# Interface mutations in a minibinder against the phosphocarrier protein HPr

The binder covers a mostly helical surface, with adjoining loop and strand residues, on the phosphocarrier protein HPr from Lysinibacillus sphaericus. The site mixes nonpolar side chains with small polar and basic ones.

Target sequence: MKTQQFTVIDPLGIHARPASQLVAKATPFASAIEVRTEEKAANLKSILGVMGLALKQGSQFTLYVEGEDEDQAFEALATLLTEMGLAQ

Starting design, a 91-residue minibinder: SKEVRRLKRIISRYIRKIVRRQKENPGLFERVKGKLSPEAAEFYEPILLDLGGNTSDAVIKQNVSGVSEKELAKIVRILARIVEVQEAALQ

All structures here are predicted, and the binding outcomes are computed from them rather than measured. Each variant is made from the best design so far and compared with it.

## 1. E42D/N63H

Introducing E42D/N63H into the binder leaves its predicted affinity as poor as that of the starting design. E42D shortens an acidic side chain in binder helix 3, and N63H replaces an amide with an imidazole ring in helix 4. Neither design can be placed reliably on HPr, so there are no contacts to compare. The starting design is retained.

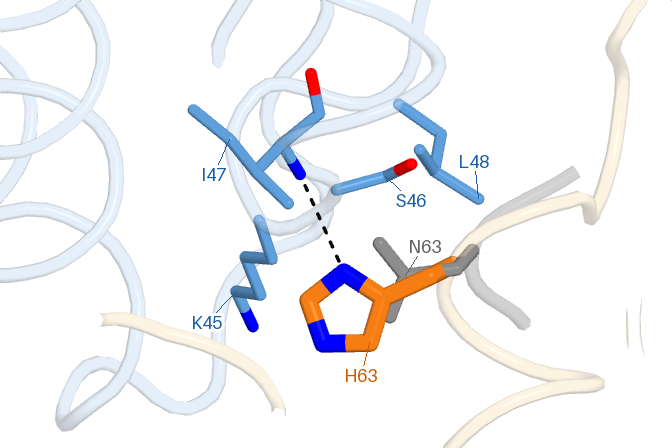
Close-up of binder mutation N63H, with the old side chain in gray, the new one in orange and target residues K45, S46, I47 and L48 in blue. Throughout, dashed lines are the polar contacts of just the one model drawn; the discussion ignores those that don't recur across predictions.

## 2. F43H

For the F43H variant, we expect binding to be as weak as the starting design's. The mutation replaces a phenyl ring in binder helix 3 with a smaller, more polar ring. The binding mode remains undefined, so the result says little about what this position needs, and the mutation is not kept.

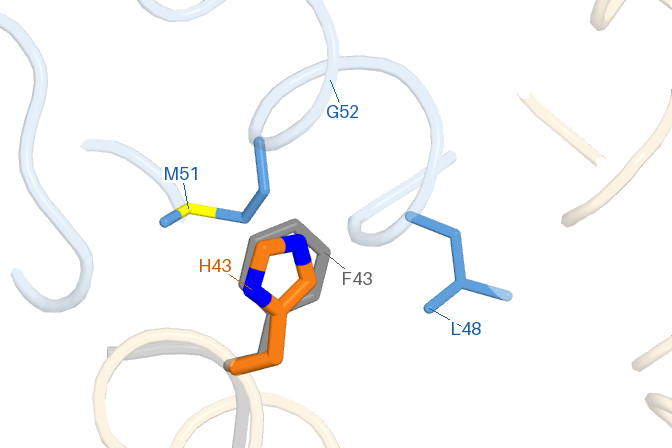
Close-up of binder mutation F43H with target residues L48, M51 and G52.

## 3. D50W/N63L

For the D50W/N63L variant, binding is predicted to stay at the same poor level. Both mutations replace polar side chains with hydrophobic ones, an indole in helix 3 and a branched aliphatic group in helix 4. This added nonpolar surface is not enough to give the binder a dependable position on HPr. The starting design remains the best design so far.

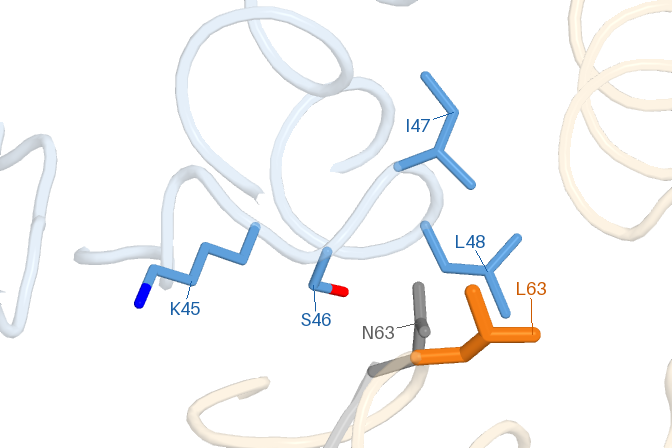
Close-up of binder mutation N63L with target residues K45, S46, I47 and L48.

## 4. F43I/D50L

After F43I/D50L, predicted affinity for the target improves. The binder now has a defined position, with helix 3 lying against HPr. Binder I43 touches target M51, while binder L50 rests against target S20, V23, A24 and I47.

The patch facing position 50 is largely nonpolar, so leucine plausibly avoids the cost of stripping water from a charged aspartate there. The two mutations arrive together, however, and neither can be credited alone. Both are carried forward.

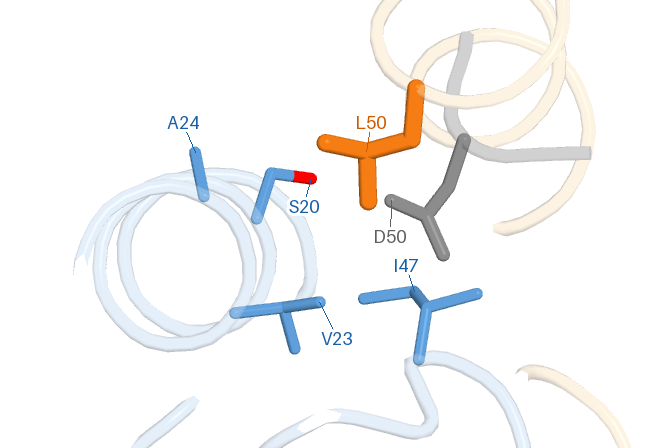
Close-up of binder mutation D50L with target residues S20, V23, A24 and I47.

## 5. E42L/I43E

Under E42L/I43E, modelled binding is worse. In the best design so far, binder E42 lies against target A16 and binder I43 against target M51. The variant reverses the order of the acidic and aliphatic side chains, and no reliable complex remains. A carboxylate facing the nonpolar methionine is a plausible cause, although the loss of glutamate at position 42 may also matter. Both mutations are discarded.

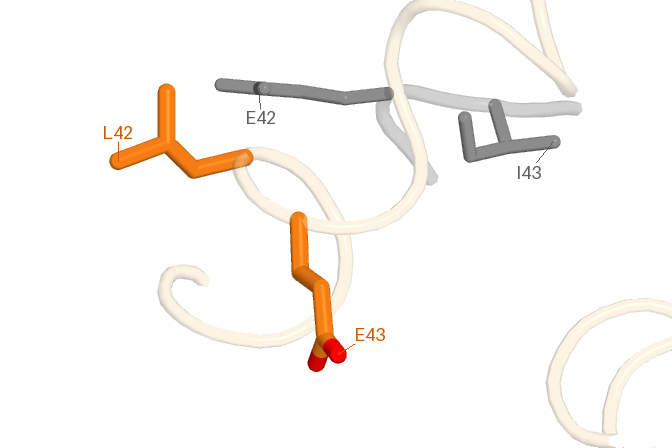
Close-up of binder mutations E42L/I43E, with the old binder superimposed on the new pose.

## 6. P46H/N63Q

Variant P46H/N63Q has lower predicted affinity than the best design so far. Before the change, binder P46 sits against target A16 and I47. Binder N63 touches target I47 and forms hydrogen bonds involving backbone atoms with target S46, I47 and L48.

Afterwards, the placement of the binder is uncertain. Histidine may crowd the space that proline occupies, and the longer glutamine may put its amide out of register with the target backbone. These effects cannot be separated, and neither mutation is kept.

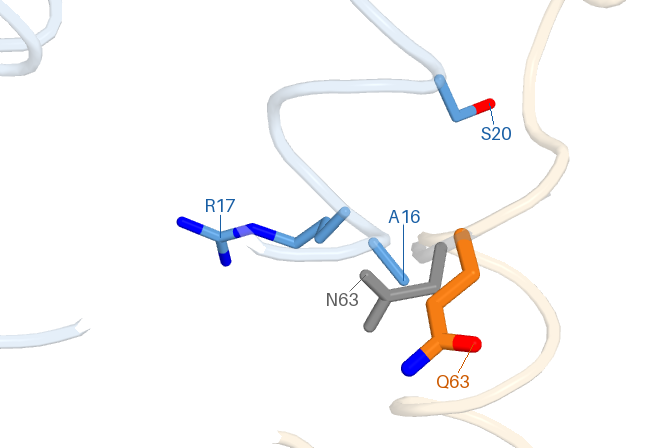
Close-up of binder mutation N63Q with target residues A16, R17 and S20, the old binder superimposed on the new pose.

## 7. P46A/I75V

Introducing P46A/I75V into the binder greatly increases its predicted affinity. Binder A46 keeps the proline's contacts with target A16 and I47 and also reaches target M51. In helix 5, binder V75 touches target L48, as the isoleucine does.

Other contacts along helix 3 shift as well. Binder E42 gains a hydrogen bond to the backbone of target A16, binder E45 meets the same alanine, and binder L49 reaches target R17, while binder L50 leaves target S20. Proline lacks the backbone NH used in helical hydrogen bonding, so alanine may allow a more regular helix that fits HPr more closely. A contribution from I75V cannot be excluded, and both mutations are carried forward.

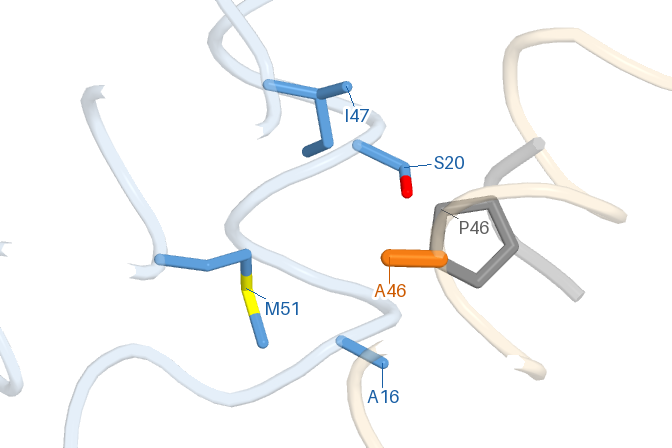
Close-up of binder mutation P46A with target residues A16, S20, I47 and M51.

## 8. E42F/L50W

For the E42F/L50W variant, we expect binding to be much weaker than that of the best design so far. In that design, binder E42 hydrogen-bonds to the backbone of target A16, and binder L50 contacts target V23, A24 and I47. The variant has no well-defined binding mode. A phenylalanine side chain cannot replace the hydrogen bond, and tryptophan may be too large for the patch opposite position 50. Either could account for the result, and both are dropped.

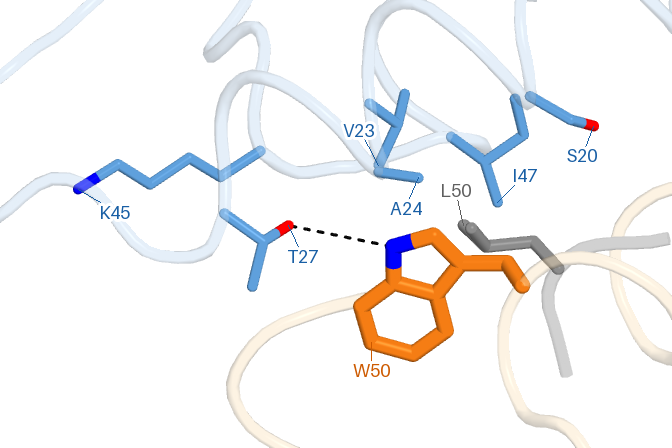
Close-up of binder mutation L50W with target residues S20, V23, A24, T27, K45 and I47.

## 9. A46W/N63W

For the A46W/N63W variant, binding is predicted to deteriorate sharply. Binder A46 fits among target A16, I47 and M51, and binder N63 lies along the target backbone from S46 to L48. With tryptophan at both positions, the binder no longer docks convincingly. The chains probably approach too closely to admit an indole at one or both sites. The binder keeps A46 and N63.

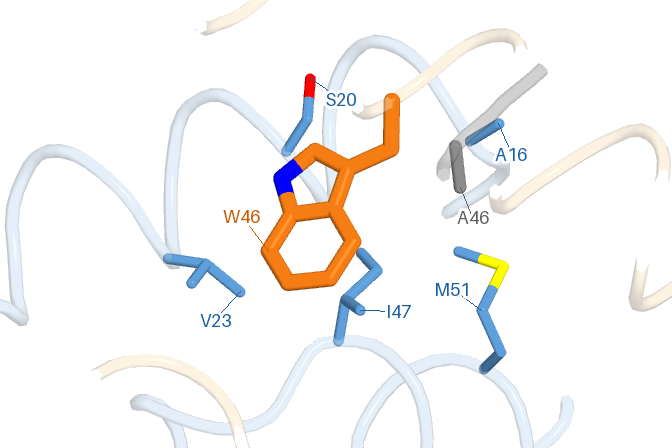
Close-up of binder mutation A46W with target residues A16, S20, V23, I47 and M51.

## 10. E42D/I43Y

After E42D/I43Y, computed affinity for the target is higher. Binder D42 preserves the hydrogen bond to the backbone of target A16 and now also rests against target H15, A16 and M51. Binder I43 only grazes target L48 and M51, whereas Y43 makes full contact with both.

The shorter acid may let the helix approach more closely, and the aromatic ring offers a broader face to the leucine and methionine. E42D brings no predicted gain in variant 1, but that background has no defined interface, so the share of each mutation remains unresolved. Both are carried forward.

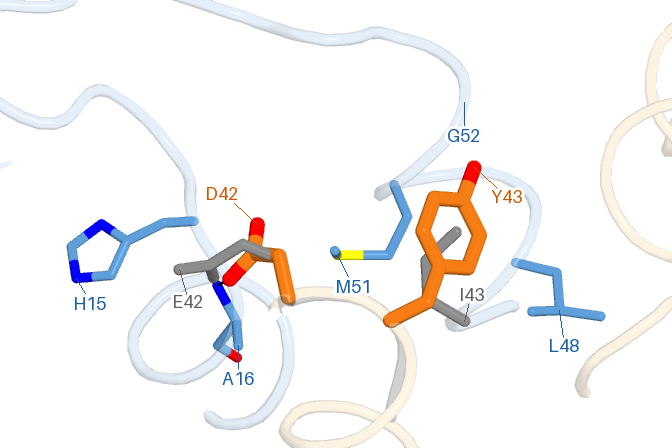
Close-up of binder mutations E42D/I43Y with target residues H15, A16, L48, M51 and G52.

## 11. E45M/N63S

Under E45M/N63S, modelled binding is essentially unaffected. Binder M45 still touches target A16 but lacks the glutamate's salt bridge to target R17. Binder S63 retains the backbone hydrogen bonds to target S46 and L48, while losing the packing against target S46 and I47 and the hydrogen bond to the I47 backbone.

Elsewhere, binder Q62 gains a hydrogen bond to target T27, binder L50 leaves target A24, and binder V67 and V75 separate from target L48. Serine may be tolerated because the main-chain bonds survive, but the contacts do not fully explain why the losses cost so little. The best design so far is unchanged.

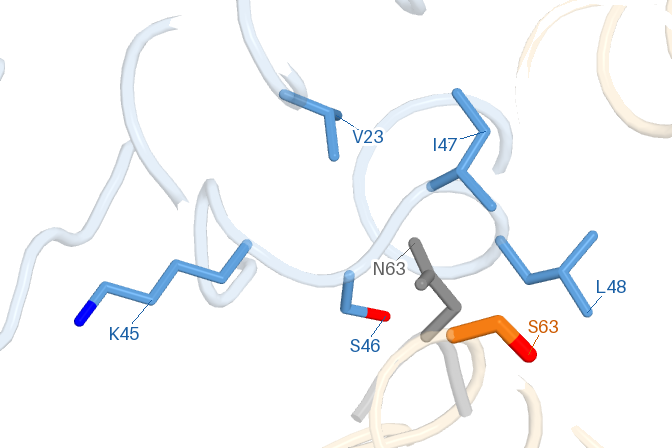
Close-up of binder mutation N63S with target residues V23, K45, S46, I47 and L48.

## 12. D42W/V67L

Variant D42W/V67L has far lower predicted affinity than the best design so far. Binder W42 still touches target H15 and M51 but loses both the contact and the hydrogen bond with target A16. At loop position 67, leucine contacts target L48 just as valine does.

The backbone of binder A46 gains a hydrogen bond to target S20. However, binder N63 loses its main-chain bond with target L48, binder V64 moves off that leucine, and binder S65 loses its hydrogen bond to target N43. These scattered changes suggest that added bulk shifts the binder on the target. Neither mutation is kept.

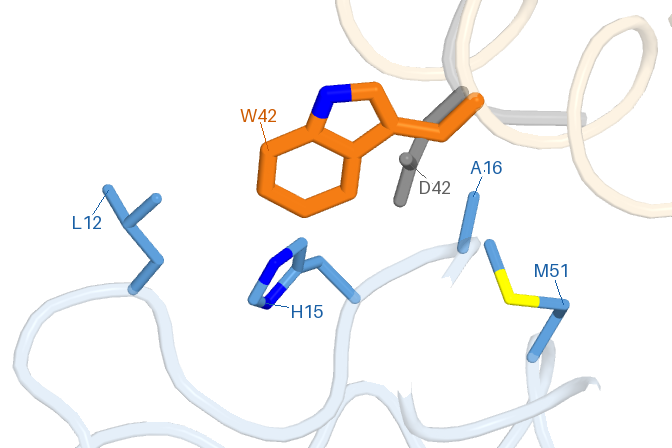
Close-up of binder mutation D42W with target residues L12, H15, A16 and M51.

## 13. D42Y

Introducing D42Y into the binder greatly decreases its predicted affinity. Like tryptophan, tyrosine keeps the contacts with target H15 and M51 but neither touches target A16 nor bonds to its backbone. A new backbone hydrogen bond from binder S65 to target S46 does not compensate.

This single mutation isolates position 42. The likely explanation is that a compact carboxylate can accept a hydrogen bond from the target backbone in a space that suits an aromatic ring poorly, which also fits the variants containing F42 and W42. The binder retains D42.

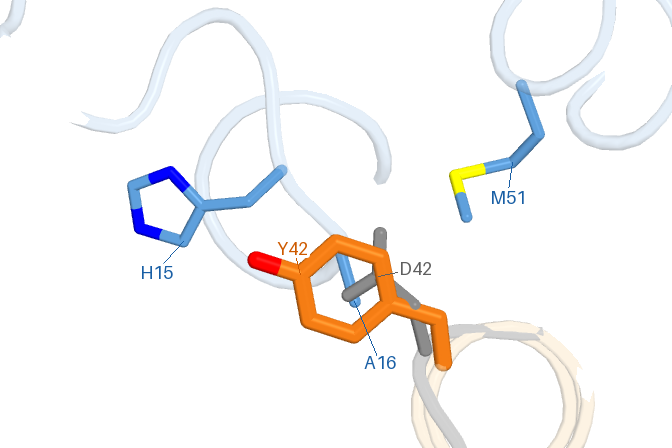
Close-up of binder mutation D42Y with target residues H15, A16 and M51.

## 14. L50T

For the L50T variant, we expect binding to be stronger than that of the best design so far. Binder L50 contacts target V23, A24 and I47, whereas T50 touches only I47, so the contacts alone do not explain the gain. A smaller, uncharged side chain may let helix 3 settle more comfortably. That reading is consistent with the poor predictions for designs carrying charged aspartate or bulky tryptophan here, although those also differ elsewhere. L50T is kept.

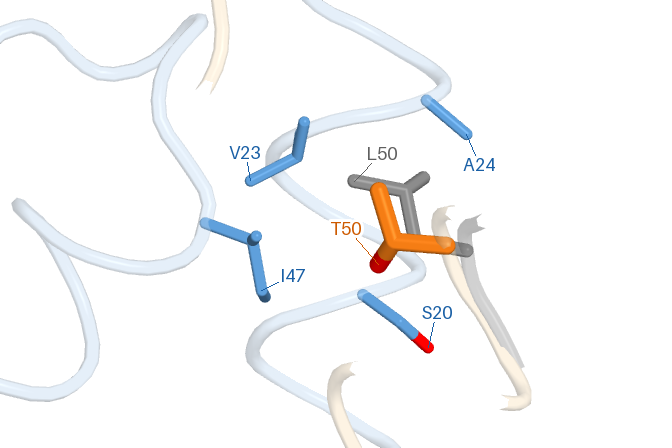
Close-up of binder mutation L50T with target residues S20, V23, A24 and I47.

## Final design and target preferences

Variant 14 is the best design overall, with far better predicted binding than the starting design and a well-defined modelled interface. It differs from the start by E42D/F43Y/P46A/D50T/I75V.

Final sequence: SKEVRRLKRIISRYIRKIVRRQKENPGLFERVKGKLSPEAADYYEAILLTLGGNTSDAVIKQNVSGVSEKELAKVVRILARIVEVQEAALQ

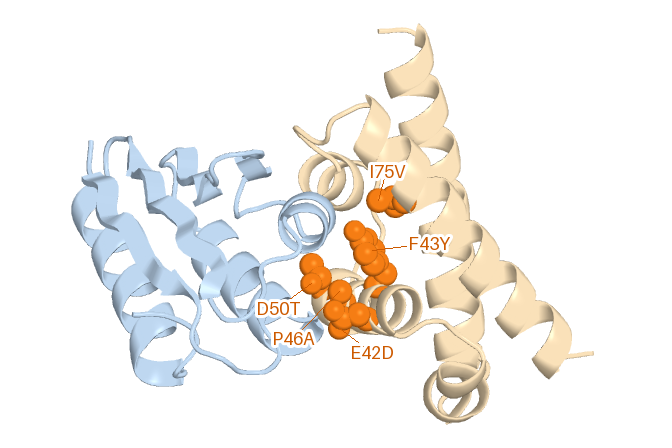
The whole final complex, with the target in pale blue, the binder in pale orange and the side chains that differ from the start as orange spheres.

The predictions favor a binder whose helix 3 fits closely against target A16, I47, L48 and M51. On that helix, they favor a short acid at position 42 to bond with the backbone of target A16, and a broad side chain such as tyrosine at 43 to cover target L48 and M51. They also favor a small, helix-forming residue at 46 and a compact, uncharged one at 50. Single mutations support the choices at 42 and 50, while those at 43 and 46 rest on paired changes.

A second group of contacts centres on binder N63, which hydrogen-bonds along target S46 to L48, with binder V64, V67 and V75 providing nonpolar contacts to target L48. A small polar residue appears to suit position 63, where serine is tolerated alongside E45M, and the salt bridge from binder position 45 seems dispensable.

The predictions argue most clearly against an aromatic residue at binder position 42. With less certainty, they also disfavor an acid at 43 or 50, proline at 46, and bulky side chains at 46, 50 or 63.